# Side-chain changes in a minibinder against a clostridial PTS subunit IIB

The target was the PTS sugar transporter subunit IIB from Clostridia, possibly a single domain of it.

Target sequence: MKIITVCGMGLGTSLMMKMNIESVLKKLGKSAQIDNVDLGSIKGVDADLIIASKEMETRLNSLKCPKIFINNLIDQSELEQKLRDFFKN

Starting binder sequence: SSSEKEREEMLFAIFIGIAKELRDMGYSEEEIQKIIRRFYKMAIKMMGEEGYSEEELDRMADRMVRRVMRALQ

Folding the sequences together gives this model.
């Protein structure tokens, strides 16, 4: 399973997002390859899921890939709930 | 140990960068401290350093938070 993150311009916040996803996936008994991609490089990305900050929603709506948007970086429960919903299908 | 010291210096440099980004995004000092504390513990566990008790991890995280916040000022 491949997850792509899009966190805008911040390298530190991109790392935080990746760590947060890895932590939640471990709690859920799941594993995935997680790569960060700049917004300018998102065209042509082949992924099973895109996770991005909410501010990116309008820039990513045209992509066909399933998407999760996160409002609050410090609220791990938001990410966990949305990932649970995703894996529930 | 020297490898533990090297790890802590690397994490310090990373968390300084994170703290500055969070401040620029409008997070309060209290919020930044909570985030650094949480992500420090996650980083230690993800690096395979799981020989620490929760009490030891708390002390290590507290030291990192204090160090980062001092440098941020």
């Amino acid at each position: 399973m491949k997850i792509i993150t899009v966190c805008g311009m911040g390298l530190g916040t991109s790392l935080m997002m990746k760590m947060n996803i890895e932590s939640v996936l471990k709690k859920l008994g799941k594993s995935a390859q997680i790569d960060n991609v700049d917004l300018g490089s998102i065209k042509g990305v082949d992924a099973d899921l895109i996770i991005a900050s909410k501010e990116m929603e309008t820039r990513l709506n045209s992509l066909k890939c399933p998407k999760i948007f996160i409002n609050n970086l410090i609220d791990q429960s938001e990410l966990e709930q949305k990932l649970r919903d995703f894996f529930k299908n | 140990s020297s490898s533990e010291k090297e790890r802590e210096e690397m994490l310090f440099a990373i968390f300084i960068g994170i703290a500055k980004e969070l401040r620029d995004m409008g997070y309060s000092e209290e919020e930044i401290q909570k985030i650094i504390r949480r992500f420090y513990k996650m980083a230690i566990k993800m690096m395979g350093e799981e020989g620490y008790s929760e009490e030891e991890l708390d002390r290590m995280a507290d030291r990192m938070v204090r160090r980062v916040m001092r440098a941020l000022q």

All structures and binding effects described here came from computation rather than measurement.

## 1. Leu22 to Arg

Changing Leu22 to Arg, in the binder's first helix, produced a large predicted loss against the starting design, which remained the incumbent. The leucine had only grazed target Thr13 and Met16. The candidate could not be docked reliably, so its contacts were unknown, but a long, charged side chain may have been hard to accommodate beside the nonpolar methionine.

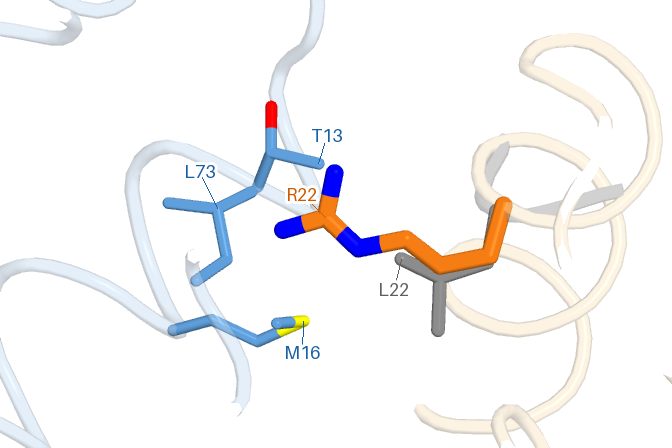
Leu22 to Arg, laid onto the earlier design's pose, with the old side chain in gray, the new one in orange and target Thr13, Met16 and Leu73 in blue. Here and below, any dashes link polar atoms that lie close in one sampled model; the discussion ignores those that don't recur across predictions.

## 2. Glu21 to Asp and Ala43 to Ser

With Glu21 changed to Asp and Ala43 to Ser, the candidate ranked worse. In the first helix, Glu21 had rested against target Gly10 and Gly12 and hydrogen-bonded to the Gly12 and Thr13 backbone and the Thr13 side chain. Ala43, in the second helix, had just brushed target Met19. No dependable pose emerged. The shorter aspartate may have fallen short of its partners, although the serine could also have contributed.

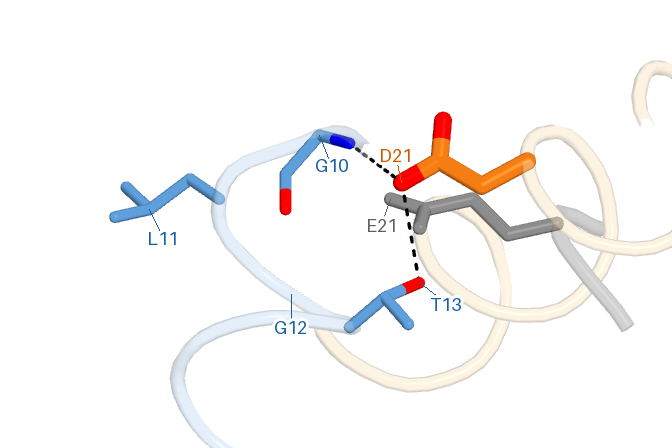
Glu21 to Asp beside target Gly10, Leu11, Gly12 and Thr13.

## 3. Met25 to Glu, Arg38 to Lys and Phe39 to Leu

Together, Met25 to Glu, Arg38 to Lys and Phe39 to Leu were predicted to be strongly deleterious. Met25, in the first helix, had lain at the edge of target Thr13. In the second helix, Arg38 had hydrogen-bonded to the backbone of target Ile74, and Phe39 had covered target Met16, Met19 and Asn20. The candidate's placement was uncertain, and no single change could be blamed.

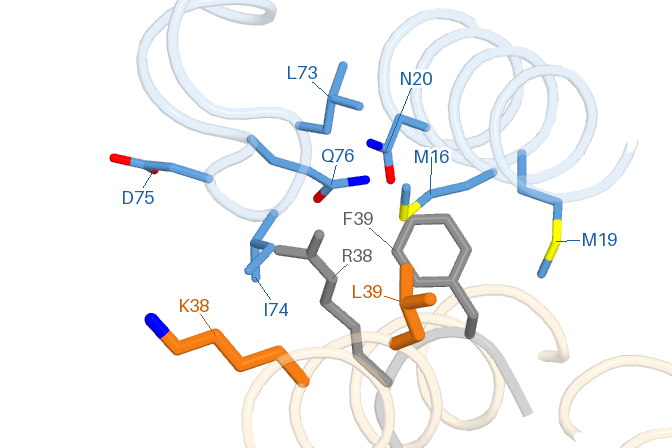
Phe39 to Leu and Arg38 to Lys near target Met16, Met19, Asn20 and Ile74.

## 4. Ala43 to Leu

Ala43 to Leu, on its own, was computed to be unfavorable. The alanine had made only marginal contact with target Met19. A larger nonpolar side chain might have extended that contact, but the complex lost its well-defined pose, perhaps because the position had little spare room.

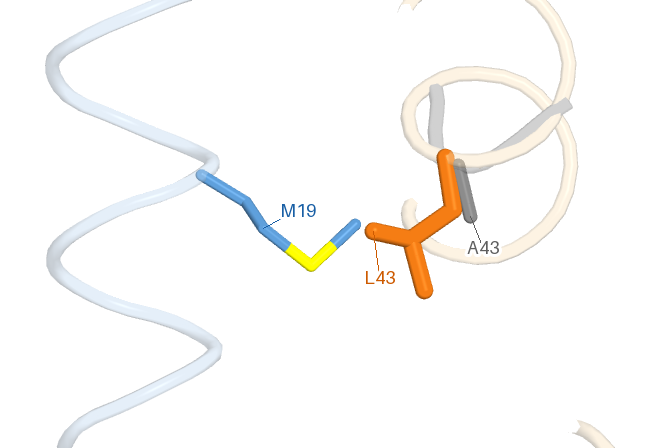
Ala43 to Leu, laid onto the earlier design's pose, beside target Met19.

## 5. Glu21 to Ser and Met46 to Trp

The candidate carrying Glu21 to Ser and Met46 to Trp ranked far worse and gave no trustworthy pose. Serine was probably too short, and lacked the charge, to replace the glutamate at target Gly12 and Thr13. Tryptophan added a rigid ring system to the second helix, where flexible Met46 had lain against target Met19 and Glu22. Either could have caused the loss.

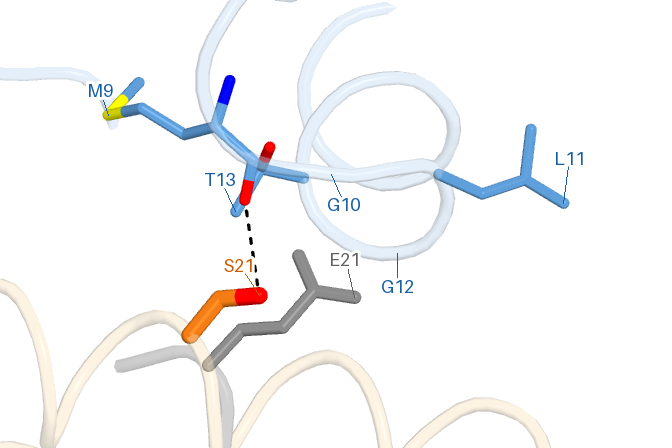
Glu21 to Ser beside the target segment from Met9 to Thr13.

## 6. Phe39 to Leu and Lys45 to Asp

Phe39 to Leu combined with Lys45 to Asp was predicted to be beneficial, and this candidate became the incumbent. Leu39 stayed against target Met16 and Met19 but gave up Asn20. Lys45, in the second helix, had lacked a stable partner, whereas Asp45 formed a salt bridge with target Lys26, plausibly turning repulsion into attraction.

Elsewhere, binder Leu22 reached target Ile74, binder Met25 met target Leu73, and binder Tyr27 hydrogen-bonded to target Asn72, while binder Met46 left target Glu22. The credit could not be divided, but Leu39, also present in candidate 3, was evidently acceptable here.

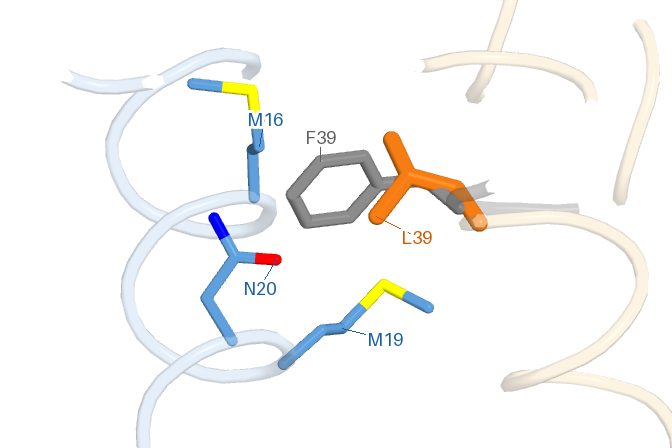
Phe39 to Leu near target Met16, Met19 and Asn20.

## 7. Ile35 to Thr

A change of Ile35 to Thr in the second helix gave a large predicted gain and was carried forward. Both side chains packed against target Ile74, and binder Arg38 now hydrogen-bonded to target Asn20. Threonine is branched like isoleucine but smaller, so it may have let the helix settle more closely, though the contacts only partly explained so large an effect.

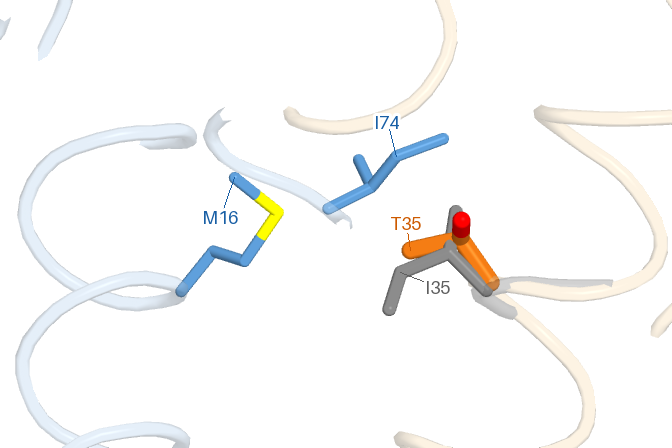
Ile35 to Thr near target Met16 and Ile74.

## 8. Glu31 to Asp and Met46 to Tyr

Pairing Glu31 to Asp with Met46 to Tyr was predicted to be harmful. Asp31, early in the second helix, touched target Ile74 as the glutamate had. Tyr46 lost the methionine's contact with target Met19 and found no lasting replacement. As in candidate 5, an aromatic ring at position 46 accompanied a loss, but again it was not tested alone.

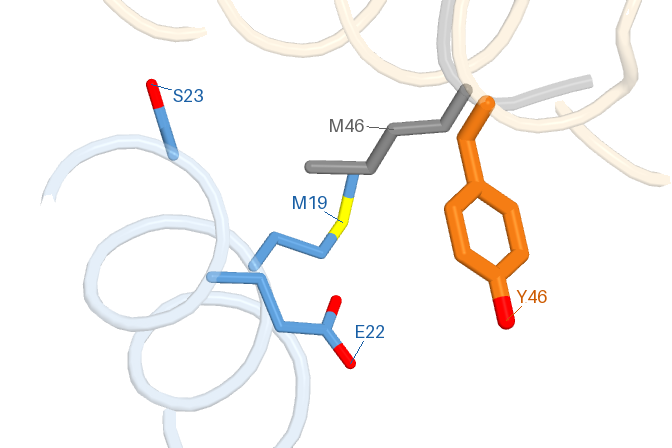
Met46 to Tyr near target Met19, Glu22 and Ser23.

## 9. Tyr27 to Glu and Leu39 to Gln

Tyr27 to Glu and Leu39 to Gln together ranked far worse than the incumbent. From the loop between the helices, Tyr27 had packed against target Ile74 and hydrogen-bonded to target Asn72 and the Leu73 backbone; Glu27 scarcely reached Ile74. Gln39 kept target Met16 and hydrogen-bonded to Asn20, but left Met19.

Binder Leu22 also withdrew from target Met16 and Ile74, and binder Met25 from target Leu73. Although binder Arg38 regained its bond to the target's Ile74 backbone, the new hydrogen bonds apparently could not offset the lost nonpolar packing.

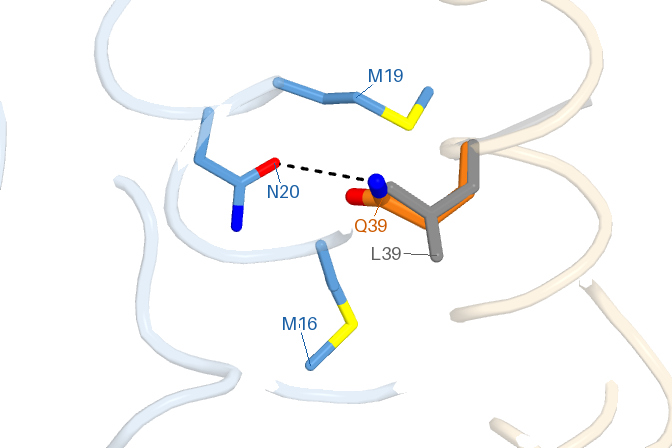
Leu39 to Gln near target Met16, Met19 and Asn20.

## 10. Glu21 to Phe

Glu21 to Phe was computed to be highly unfavorable. The ring packed against target Met9, Thr13, Met16 and Leu73, but the hydrogen bonds to Gly12 and Thr13 vanished, and binder Met25 lost target Leu73. Gly12 and Thr13 lie near the start of a target helix, where free backbone amides typically welcome a carboxylate. This isolated change suggested that nonpolar contact could not substitute for that interaction.

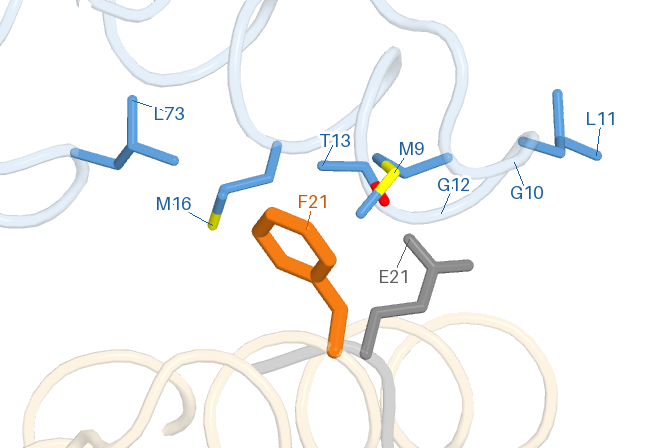
Glu21 to Phe among target Met9, Gly12, Thr13, Met16 and Leu73.

## 11. Glu31 to Leu and Arg38 to Lys

Changing Glu31 to Leu and Arg38 to Lys brought a large predicted loss. Leu31 preserved the contact with target Ile74. Lys38 still lay against target Gln76 but lacked the arginine's hydrogen bond to Asn20. Lysine's shorter reach and single charged amine offered a plausible explanation, though an effect of Leu31 could not be excluded.

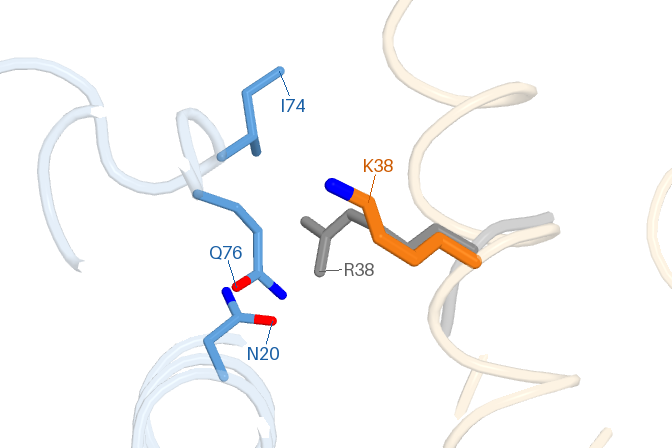
Arg38 to Lys near target Asn20, Ile74 and Gln76.

## 12. Tyr27 to Phe, Met42 to Ile and Met46 to Leu

The combination of Tyr27 to Phe, Met42 to Ile and Met46 to Leu ranked better and replaced the incumbent. Phe27 gave up the tyrosine's hydrogen bonds but stayed on target Ile74, suggesting that the ring mattered more than the hydroxyl. In the second helix, Ile42 kept target Met19 and added Ser23, while position 46 shifted from target Met19 to Glu22.

Binder Arg38 gained hydrogen bonds to target Gln76 and the Ile74 backbone, and binder Met25 lost target Leu73. Less flexible side chains at 42 and 46 may have fitted the target helix at a lower entropic cost, but no change was isolated.

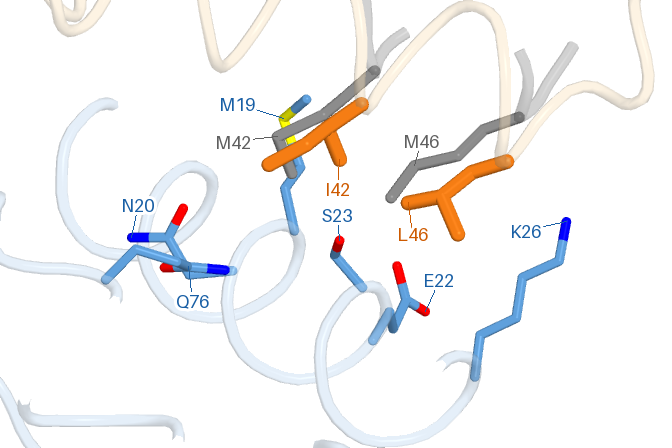
Met42 to Ile and Met46 to Leu near target Met19, Glu22, Ser23 and Lys26.

## 13. Glu31 to Gln

Glu31 to Gln was predicted to be neutral, and the incumbent was kept. Glutamine touched target Ile74 just as glutamate had, and binder Asp45 additionally packed against target Lys26. The charge at position 31 thus seemed dispensable, as might be expected beside a nonpolar partner.

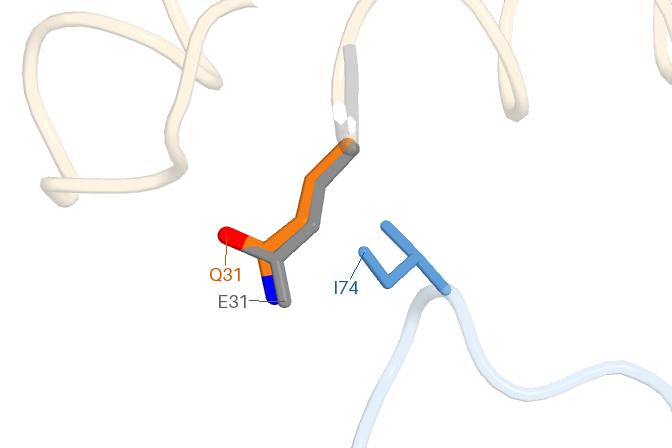
Glu31 to Gln beside target Ile74.

## 14. Thr35 to Phe

With Thr35 changed to Phe, the candidate ranked far worse. The ring kept target Ile74 and reached Met16, and binder Leu46 picked up target Met19. However, binder Leu22 lost target Met16, binder Glu31 lost target Ile74, and binder Arg38 lost its bond to target Asn20. The phenylalanine probably crowded its neighbors, consistent with threonine having outranked the larger isoleucine.

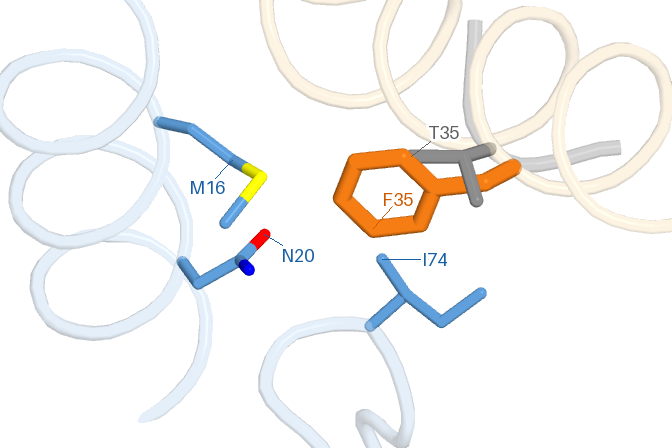
Thr35 to Phe near target Met16, Asn20 and Ile74.

## 15. Ile18 to Tyr

Ile18 to Tyr, in the first helix, was predicted to be very harmful. Tyrosine retained the isoleucine's contacts with target Gly12 and Met16 and added Thr13. Binder Phe15, Met25 and Leu46 gained target Met16, Thr13 and Met19, respectively, but binder Leu22 lost Met16 and binder Leu39 lost Met19. The bulky ring may have disturbed the close fit around these target methionines.

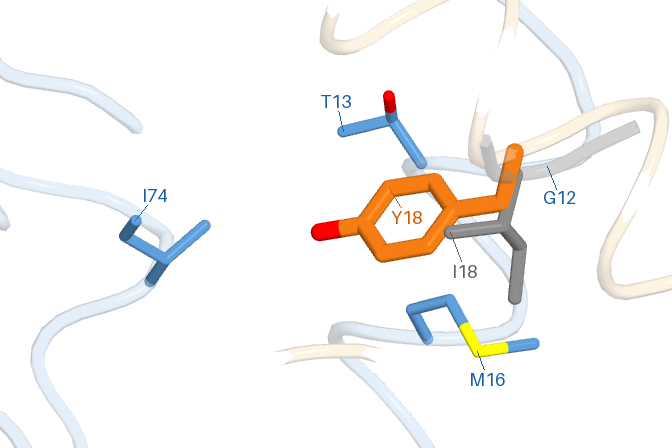
Ile18 to Tyr near target Gly12, Thr13, Met16 and Ile74.

## 16. Ile18 to Val, Glu21 to Val and Glu31 to Gln

Ile18 to Val, Glu21 to Val and Glu31 to Gln were jointly computed to be strongly unfavorable. Val18 kept target Gly12 but no longer reached Met16. Val21 lost the glutamate's hydrogen bonds and only skimmed target Met9 and Thr13. Gln31 remained on target Ile74, and binder Phe15 gained target Met19. Because Gln31 alone had been predicted to be harmless, the loss probably arose from one or both valines.

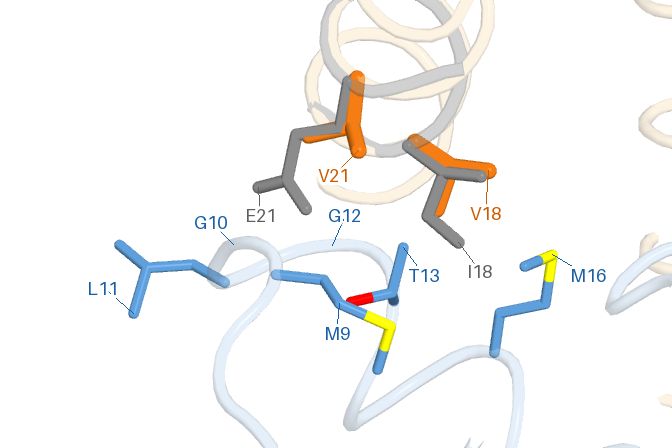
Glu21 to Val and Ile18 to Val near target Met9, Gly12, Thr13 and Met16.

## The final design and the target's preferences

Candidate 12 was the best overall and ranked far better than the starting design, with a confidently predicted interface. It carried Tyr27 to Phe, Ile35 to Thr, Phe39 to Leu, Met42 to Ile, Lys45 to Asp and Met46 to Leu.

Final binder sequence: SSSEKEREEMLFAIFIGIAKELRDMGFSEEEIQKTIRRLYKIAIDLMGEEGYSEEELDRMADRMVRRVMRALQ

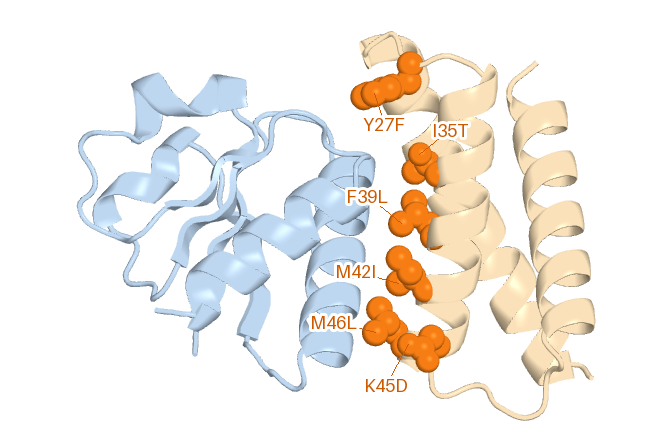
The whole final complex, with the target in pale blue, the binder in pale orange and side chains that differ from the start as orange spheres.

The predictions favored an aliphatic center, with binder Ile18, Leu22, Leu39 and Ile42 covering target Met16 and Met19. Binder Ile14, Met25 and Leu46 extended the packing to target Leu15, Met9 and Glu22, respectively. Target Ile74 was best served by a ring at binder position 27 and a small threonine at 35, while position 31 accepted glutamate or glutamine.

Around this center, the predictions favored binder Glu21 at target Gly12 and Thr13, binder Arg38 at target Asn20, Gln76 and the Ile74 backbone, and binder Asp45 opposite target Lys26. Every candidate lacking Glu21 or Arg38 ranked worse, although only Glu21 was changed alone.

The predictions argued against a positive charge at binder position 22, aromatic bulk at 18, 21 or 35, and leucine at 43. Less certainly, since these came in combinations, they disfavored rings at 46, glutamate at 27 and glutamine at 39. Overall, they favored closely fitting nonpolar side chains that left the polar anchors in place.